Client: My target is the UPF0102 protein COMX_03425 from Commensalibacter: MKNSNQKLGMFAYHKGLSAENIVANYLIKQQWNILHKRFHNPYGEIDLIAKKENLLLFVEVKARKKMNDALAAISLHQQKRLLKAASYYLEYHYPEIENVRFDLIAIDQLGQIEHFENIILTEN

The starting nanobody is: QLQLVESGGGLVQAGGSMRLSCAASGTFRILWIGWHRQAPGKQRELVAKIEVDDLIYDDSVKGRFTISRDNTKNTVYLQMNSLKVEDTAVYYCAALVNNGEIRRYWGQGTQVTVSS

Backbone model:
């Protein structure tokens, strides 16, 4: 795989598409079934919703200059909002699903992707 | 494993009251907890839940049912007043829990029967 040719294609691709669309294509290549993009409900917007087998995935998408800034940008307030929006989705669309995950997927200006799994932190 | 233990169900006449309890055991972070119900031949539906500090009720029970929580005991209560025959169902405690993985748990259910 030639990095320079793929990098140029990703750069041009990034200019023509939203971060959500690029991340959706990444997830499709990882065998996820994309259920919704920019899903709205009374508690807010969820950037991507995907499903693989018996796991429902809620994704926050961030376009950043630096990858480390992506995690620093998701506050406890934003986490609570995401949980409420996802809970609403679960109740009305997949009441039978037991397993849920919340991921952050960051994409930089060069089209490089960093995928952070399971971003809702546990505190005792 | 989180365990959800329901109690308080039974038989009650229409217009009456009943209180359900759900005790959550374990040291897991509960993201939300509440009740769903399933009447014969129907899908399971939300009745009420506590999510962070928000109280959420299905429209069919607003003004009649009250959900509350004792955070020191991880116990949630459902006070059901002005009961109607259509409230007859199996009531399930449910919780969304983060224990390194986020998972929804269900209790065993408790029958509530409202007679005319």
């Amino acid at each position: 795989m030639k990095n320079s040719n793929q990098k140029l294609g990703m750069f041009a691709y990034h200019k023509g598409l939203s971060a959500e669309n690029i991340v959706a294509n990444y997830l499709i290549k990882q065998q996820w079934n994309i259920l919704h993009k920019r899903f709205h409900n009374p508690y807010g917007e969820i950037d991507l919703i995907a499903k693989k087998e018996n796991l429902l995935l809620f994704v926050e998408v961030k376009a950043r200059k630096k990858m480390n800034d992506a995690l620093a940008a998701i506050s406890l307030h934003q986490q609570k909002r995401l949980l409420k929006a996802a809970s609403y989705y679960l109740e009305y669309h997949y009441p039978e699903i037991e397993n849920v995950r919340f991921d952050l997927i960051a994409i930089d200006q060069l089209g490089q992707i960093e995928h952070f799994e399971n971003i809702i932190l546990t505190e005792n | 494993q989180l365990q959800l233990v329901e109690s308080g169900g039974g038989l009650v006449q229409a217009g009456g009251s009943m209180r359900l309890s759900c005790a959550a055991s374990g040291t897991f972070r509960i993201l939300w907890i509440g009740w769903h119900r399933q009447a014969p031949g129907k899908q399971r539906e939300l009745v009420a839940k506590i999510e962070v500090d928000d109280l959420i009720y299905d429209d069919s029970v607003k003004g009649r049912f009250t959900i509350s929580r004792d955070n020191t005991k991880n116990t949630v209560y459902l006070q059901m007043n002005s009961l109607k025959v259509e409230d007859t169902a199996v009531y399930y405690c449910a919780a969304l829990v983060n224990n390194g993985e986020i998972r929804r748990y269900w209790g065993q259910g408790t029958q509530v029967t409202v007679s005319s």

Where does it sit?

Consultant: Its CDR1 and CDR2 meet a target helix carrying Leu83, Lys84, Ser87 and Glu91. CDR3 pairs with the target strand at Glu98 and Val100 and reaches the loop around Ile120. Numbering is sequential along each chain, with no antibody scheme. All structures and outcomes here are predicted, not measured.

Client: What happens with aspartate 54 to threonine and glycine 100 to aspartate?

Consultant: The step is predicted to be deleterious, so the starting design stays. In CDR2, a salt bridge to target Lys84 gives way to a hydrogen bond and packing. In CDR3, position 100 loses its backbone hydrogen bond to target Asn118. Either loss could matter.

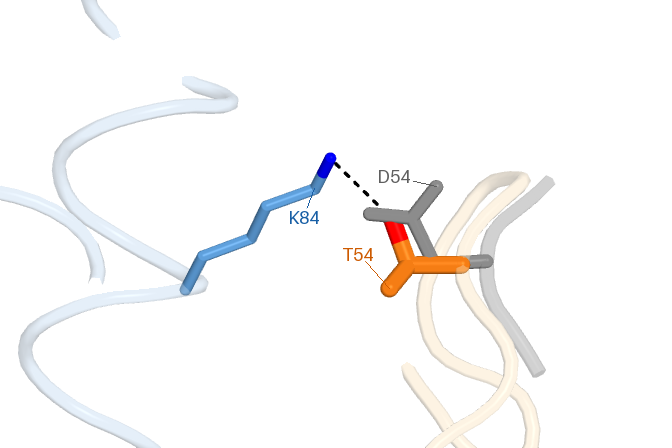
Aspartate 54 to threonine beside target Lys84, with the old side chain gray, the new orange and the target blue. The close-ups each come from a single predicted structure, whose polar contacts are dashed; the description keeps to bonds found in a majority of the models.

Client: And lysine 49 to tyrosine with arginine 103 to lysine?

Consultant: The modelled interaction gets stronger, making this the best design so far. CDR2's Tyr49 rests against target Ser87, giving up lysine's bonds to Ser87 and Glu91, while CDR3's Lys103 loses a salt bridge to target Glu98. New packing elsewhere, on target Leu83, Tyr92 and Glu123, may compensate.

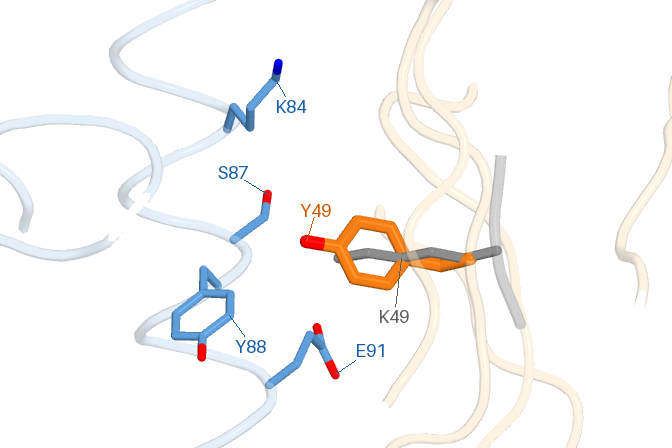
Lysine 49 to tyrosine near target Ser87 and Glu91.

Client: What about asparagine 98 to threonine and arginine 104 to threonine?

Consultant: That is predicted to be strongly deleterious, and neither is kept. The nanobody can no longer be placed reliably. In CDR3, Asn98 normally touches target Thr122, while Arg104 pairs with target Glu91 and hydrogen-bonds to the backbone at Tyr94, Pro95 and Ile97. Short, uncharged threonine probably cannot replace that network.

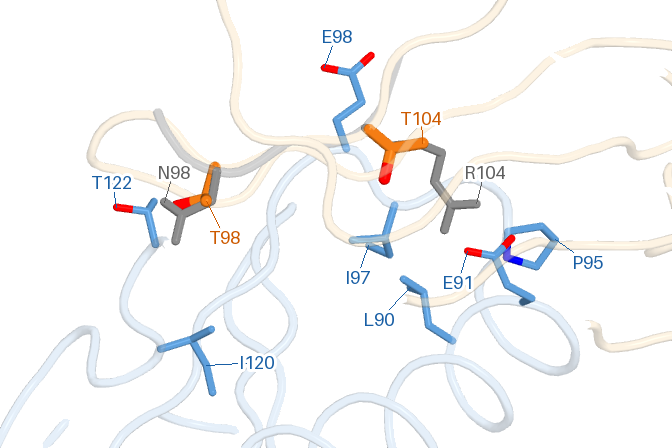
Arginine 104 to threonine and asparagine 98 to threonine, overlaid on the earlier pose near target Glu91, Pro95 and Thr122.

Client: How do isoleucine 102 to threonine and lysine 103 to arginine fare?

Consultant: The modelled interaction gets weaker, so both are dropped. CDR3's Thr102 keeps the backbone pairing with target Val100 but loses Phe102, suggesting this patch prefers a larger, nonpolar side chain. Either residue at 103 only grazes the target.

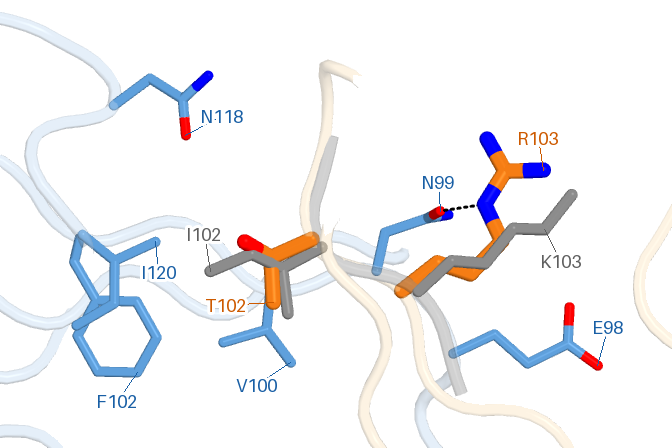
Isoleucine 102 to threonine and lysine 103 to arginine beside target Glu98, Val100 and Phe102.

Client: What of tyrosine 49 to methionine with arginine 104 to tyrosine?

Consultant: The pair is predicted to be highly deleterious and is discarded. No dependable complex emerges to show new contacts. Both Tyr49's packing on target Ser87 and Arg104's polar network are at stake, so the blame cannot be divided.

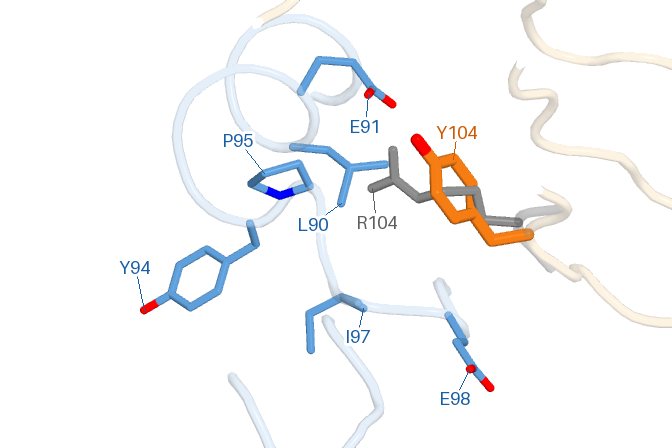
Arginine 104 to tyrosine, overlaid on the earlier pose near target Glu91 and Pro95.

Client: And arginine 104 to tyrosine with glycine 100 to asparagine?

Consultant: The modelled interaction gets much weaker, and neither stays. Placement is again uncertain. Gly100's bond to target Asn118 may contribute, but these unplaced variants all lack Arg104, which points to a need for its positive charge and hydrogen-bond donors.

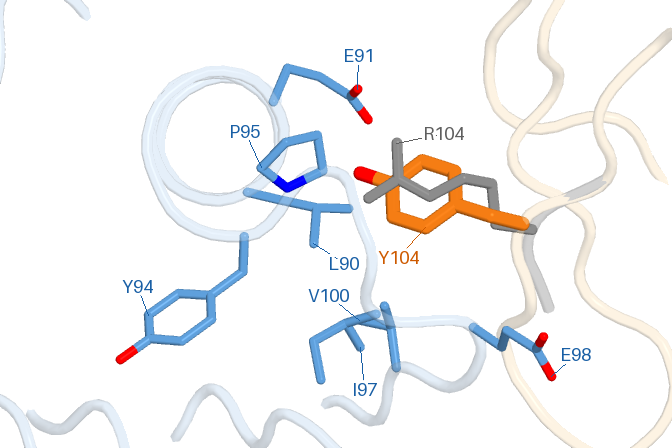
Arginine 104 to tyrosine, superimposed on the earlier pose beside target Glu91, Tyr94 and Glu98.

Client: What do tryptophan 32 to valine and tyrosine 49 to lysine do?

Consultant: They are predicted to be neutral together, so the best design so far stands. CDR1's position 32 trades target Glu91 for Leu83, and Lys49 regains its bonds to target Ser87 and Glu91. Binder Leu46 and Glu51 lose packing, so gains and losses may cancel.

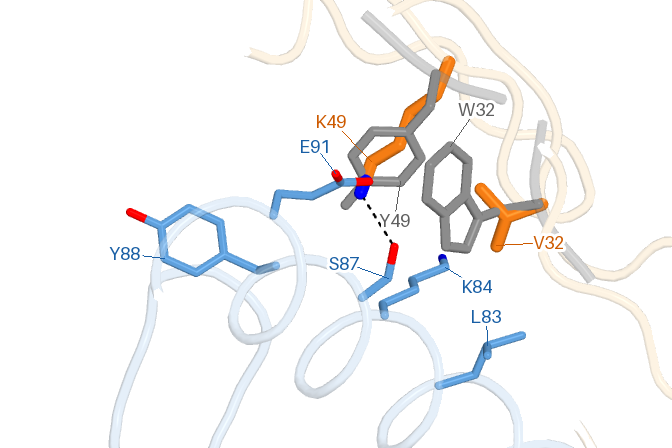
Tyrosine 49 to lysine and tryptophan 32 to valine near target Leu83, Ser87 and Glu91.

Client: How about arginine 29 to tyrosine and valine 52 to aspartate?

Consultant: This step is predicted to be beneficial, and both carry forward. CDR2's Asp52 forms a salt bridge with target Lys80, which valine hardly reaches. CDR1's Tyr29 stays against target Thr122 but gives up arginine's bonds to Glu123. The new charge pair may help, though its effect is not isolated.

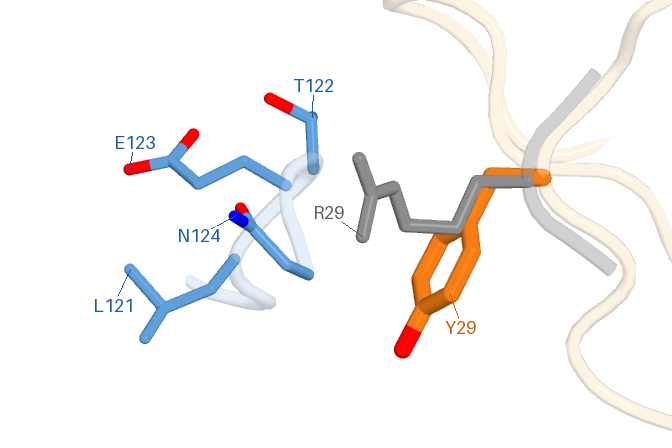
Arginine 29 to tyrosine beside target Thr122 and Glu123.

Client: On this background, what about isoleucine 102 to threonine and lysine 103 to arginine?

Consultant: Once more the modelled interaction gets weaker, and the pair is dropped. Thr102 holds target Val100 but loses Phe102 and Ile120, while position 103 remains peripheral. Lost hydrophobic packing is again the likelier cause.

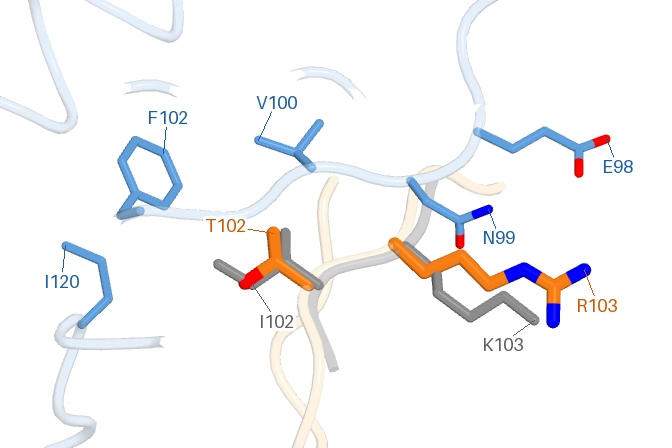
Isoleucine 102 to threonine and lysine 103 to arginine near target Val100, Phe102 and Ile120.

Client: And glutamate 51 to isoleucine with aspartate 52 to asparagine?

Consultant: The modelled interaction gets stronger, so both are kept. Ile51 lies against target Leu83 and Lys84 without glutamate's hydrogen bond to Ser87, and Asn52 gives up the salt bridge to target Lys80. Meanwhile, binder Trp32 gains packing on target Ser87 and Leu90, and binder Tyr49 hydrogen-bonds to that serine. A nonpolar residue at 51 may seat the helix better.

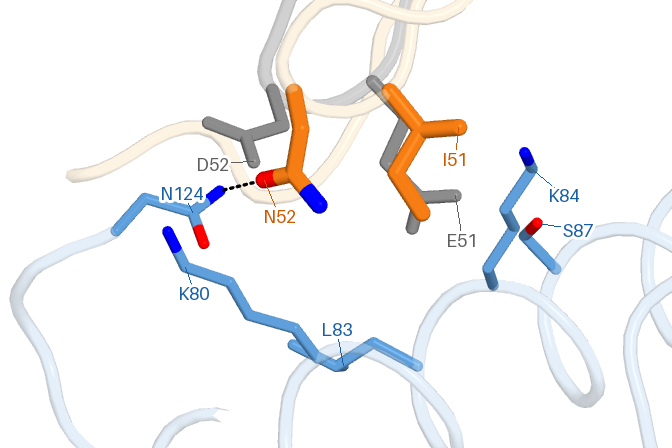
Glutamate 51 to isoleucine and aspartate 52 to asparagine beside target Lys80, Leu83 and Lys84.

Client: What follows from tyrosine 29 to tryptophan and glycine 100 to asparagine?

Consultant: The step is predicted to be neutral and is not adopted. Trp29 leaves target Thr122 and only brushes Glu123, while Asn100 loses the backbone bond to target Asn118. The contacts do not explain why these losses are tolerated.

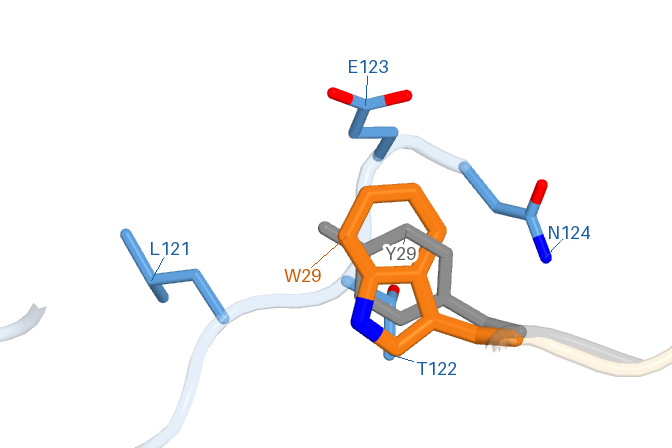
Tyrosine 29 to tryptophan near target Thr122 and Glu123.

Client: What about leucine 31 to valine and isoleucine 51 to glutamine?

Consultant: The modelled interaction gets far weaker, and neither is retained. CDR1's Val31 touches target Leu83, and Gln51 hydrogen-bonds to target Ser87 and the Leu83 backbone. However, the contacts that binder Trp32 and Tyr49 gain alongside Ile51 disappear. Glutamine may compete for the serine and unsettle its neighbours, though valine could contribute.

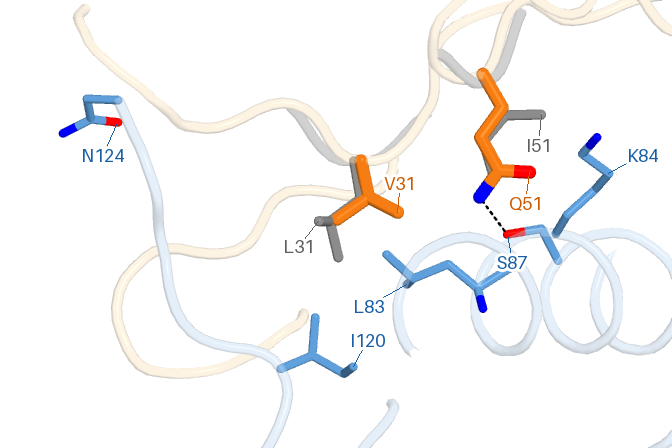
Isoleucine 51 to glutamine and leucine 31 to valine beside target Leu83, Lys84 and Ser87.

Client: How do tryptophan 32 to phenylalanine and asparagine 98 to histidine fare?

Consultant: They are predicted to be beneficial and join the best design so far. Phe32 still covers target Ser87, Leu90 and Glu91, without tryptophan's hydrogen bond. His98 keeps the bond to target Ile120's backbone and adds packing against Ile120 and Thr122, a plausible source of the gain.

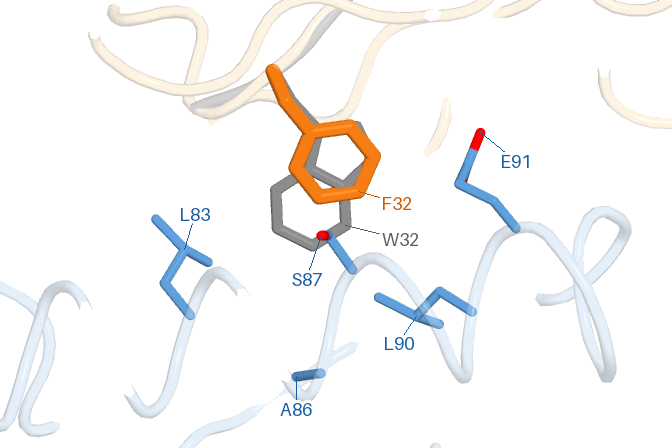
Tryptophan 32 to phenylalanine near target Ser87, Leu90 and Glu91.

Client: And tyrosine 49 to lysine with histidine 98 to threonine?

Consultant: That is predicted to be deleterious, so both are set aside. Lys49 bonds to target Ser87 and Glu91 but lacks the ring's packing and the bond to target Tyr88's backbone. Thr98 retains target Thr122 but loses Ile120. Since Lys49 also appears in a neutral step, the histidine may be the greater loss.

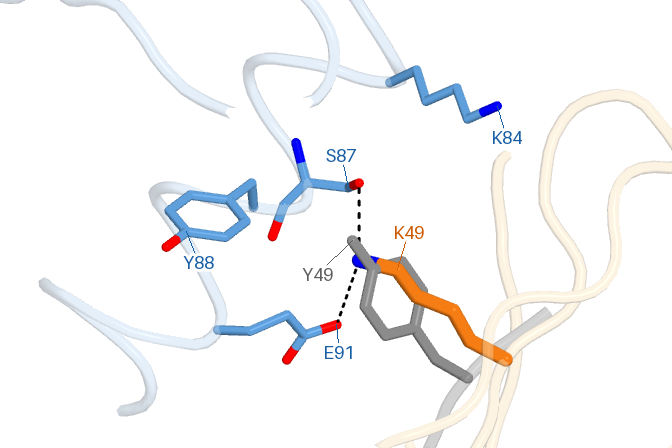
Tyrosine 49 to lysine beside target Ser87, Tyr88 and Glu91.

Client: What happens with isoleucine 102 to tryptophan and lysine 103 to histidine?

Consultant: The modelled interaction gets much weaker, and neither carries forward. There is no trustworthy placement. Tryptophan may be too bulky for isoleucine's place against target Val100 and Phe102. Lys103 makes little contact, although an effect of histidine cannot be excluded.

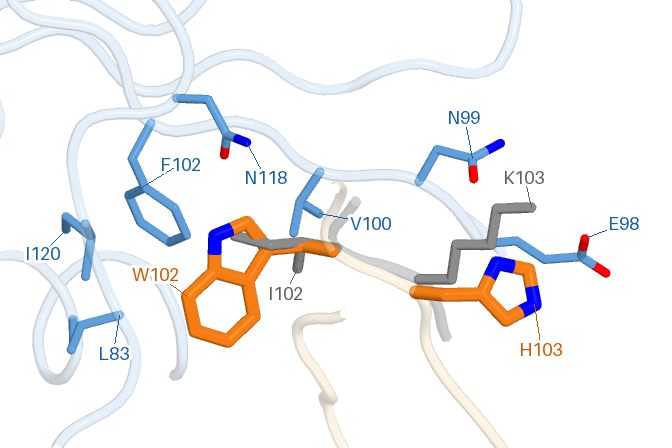
Isoleucine 102 to tryptophan and lysine 103 to histidine, overlaid on the earlier pose near target Val100 and Phe102.

Client: What of aspartate 54 to tryptophan and histidine 98 to threonine?

Consultant: This is predicted to be deleterious, leaving the best design so far unchanged. Trp54 touches target Lys84 but cannot pair with its charge. Thr98 loses target Ile120 and scarcely reaches Thr122. Either change could be responsible.

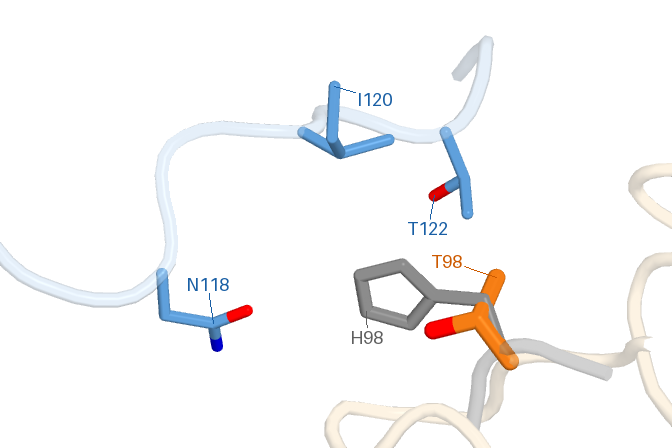
Histidine 98 to threonine beside target Ile120 and Thr122.

Client: Which design comes out best overall?

Consultant: This one: QLQLVESGGGLVQAGGSMRLSCAASGTFYILFIGWHRQAPGKQRELVAYIINDDLIYDDSVKGRFTISRDNTKNTVYLQMNSLKVEDTAVYYCAALVHNGEIKRYWGQGTQVTVSS

It differs from the start by Tyr29, Phe32, Tyr49, Ile51, Asn52, His98 and Lys103, and its modelled interaction is far stronger, with a confidently predicted interface.

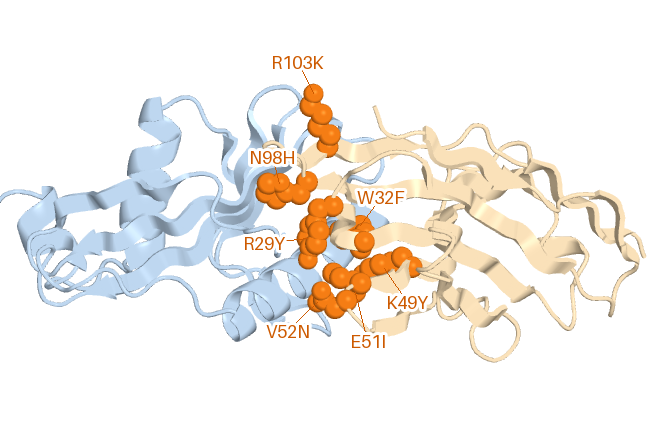
The final complex, with the target pale blue, the binder pale orange and side chains that differ from the start as orange spheres.

Client: So what does this target want from a binder?

Consultant: In CDR3, the predictions favor arginine at 104, reaching target Glu91 and the backbone around Pro95. They favor a medium-sized hydrophobic residue at 102, whose backbone pairs with target Val100 while its side chain meets target Phe102. Histidine at 98 suits the target loop at Ile120 by combining a hydrogen bond with packing.

Along the target helix, they favor aromatic rings at binder positions 32 and 49 around target Ser87 and Glu91, a nonpolar residue at 51 against target Leu83, and an acid at 54 for target Lys84. Binder positions 29 and 100 tolerate some variation, and a salt bridge from 52 appears dispensable.

Because the changes come in pairs, these preferences are inferences. The predictions argue against replacing binder Arg104, putting a small polar or very bulky residue at 102, using threonine at 98, or trading packing around 51 for extra hydrogen bonds.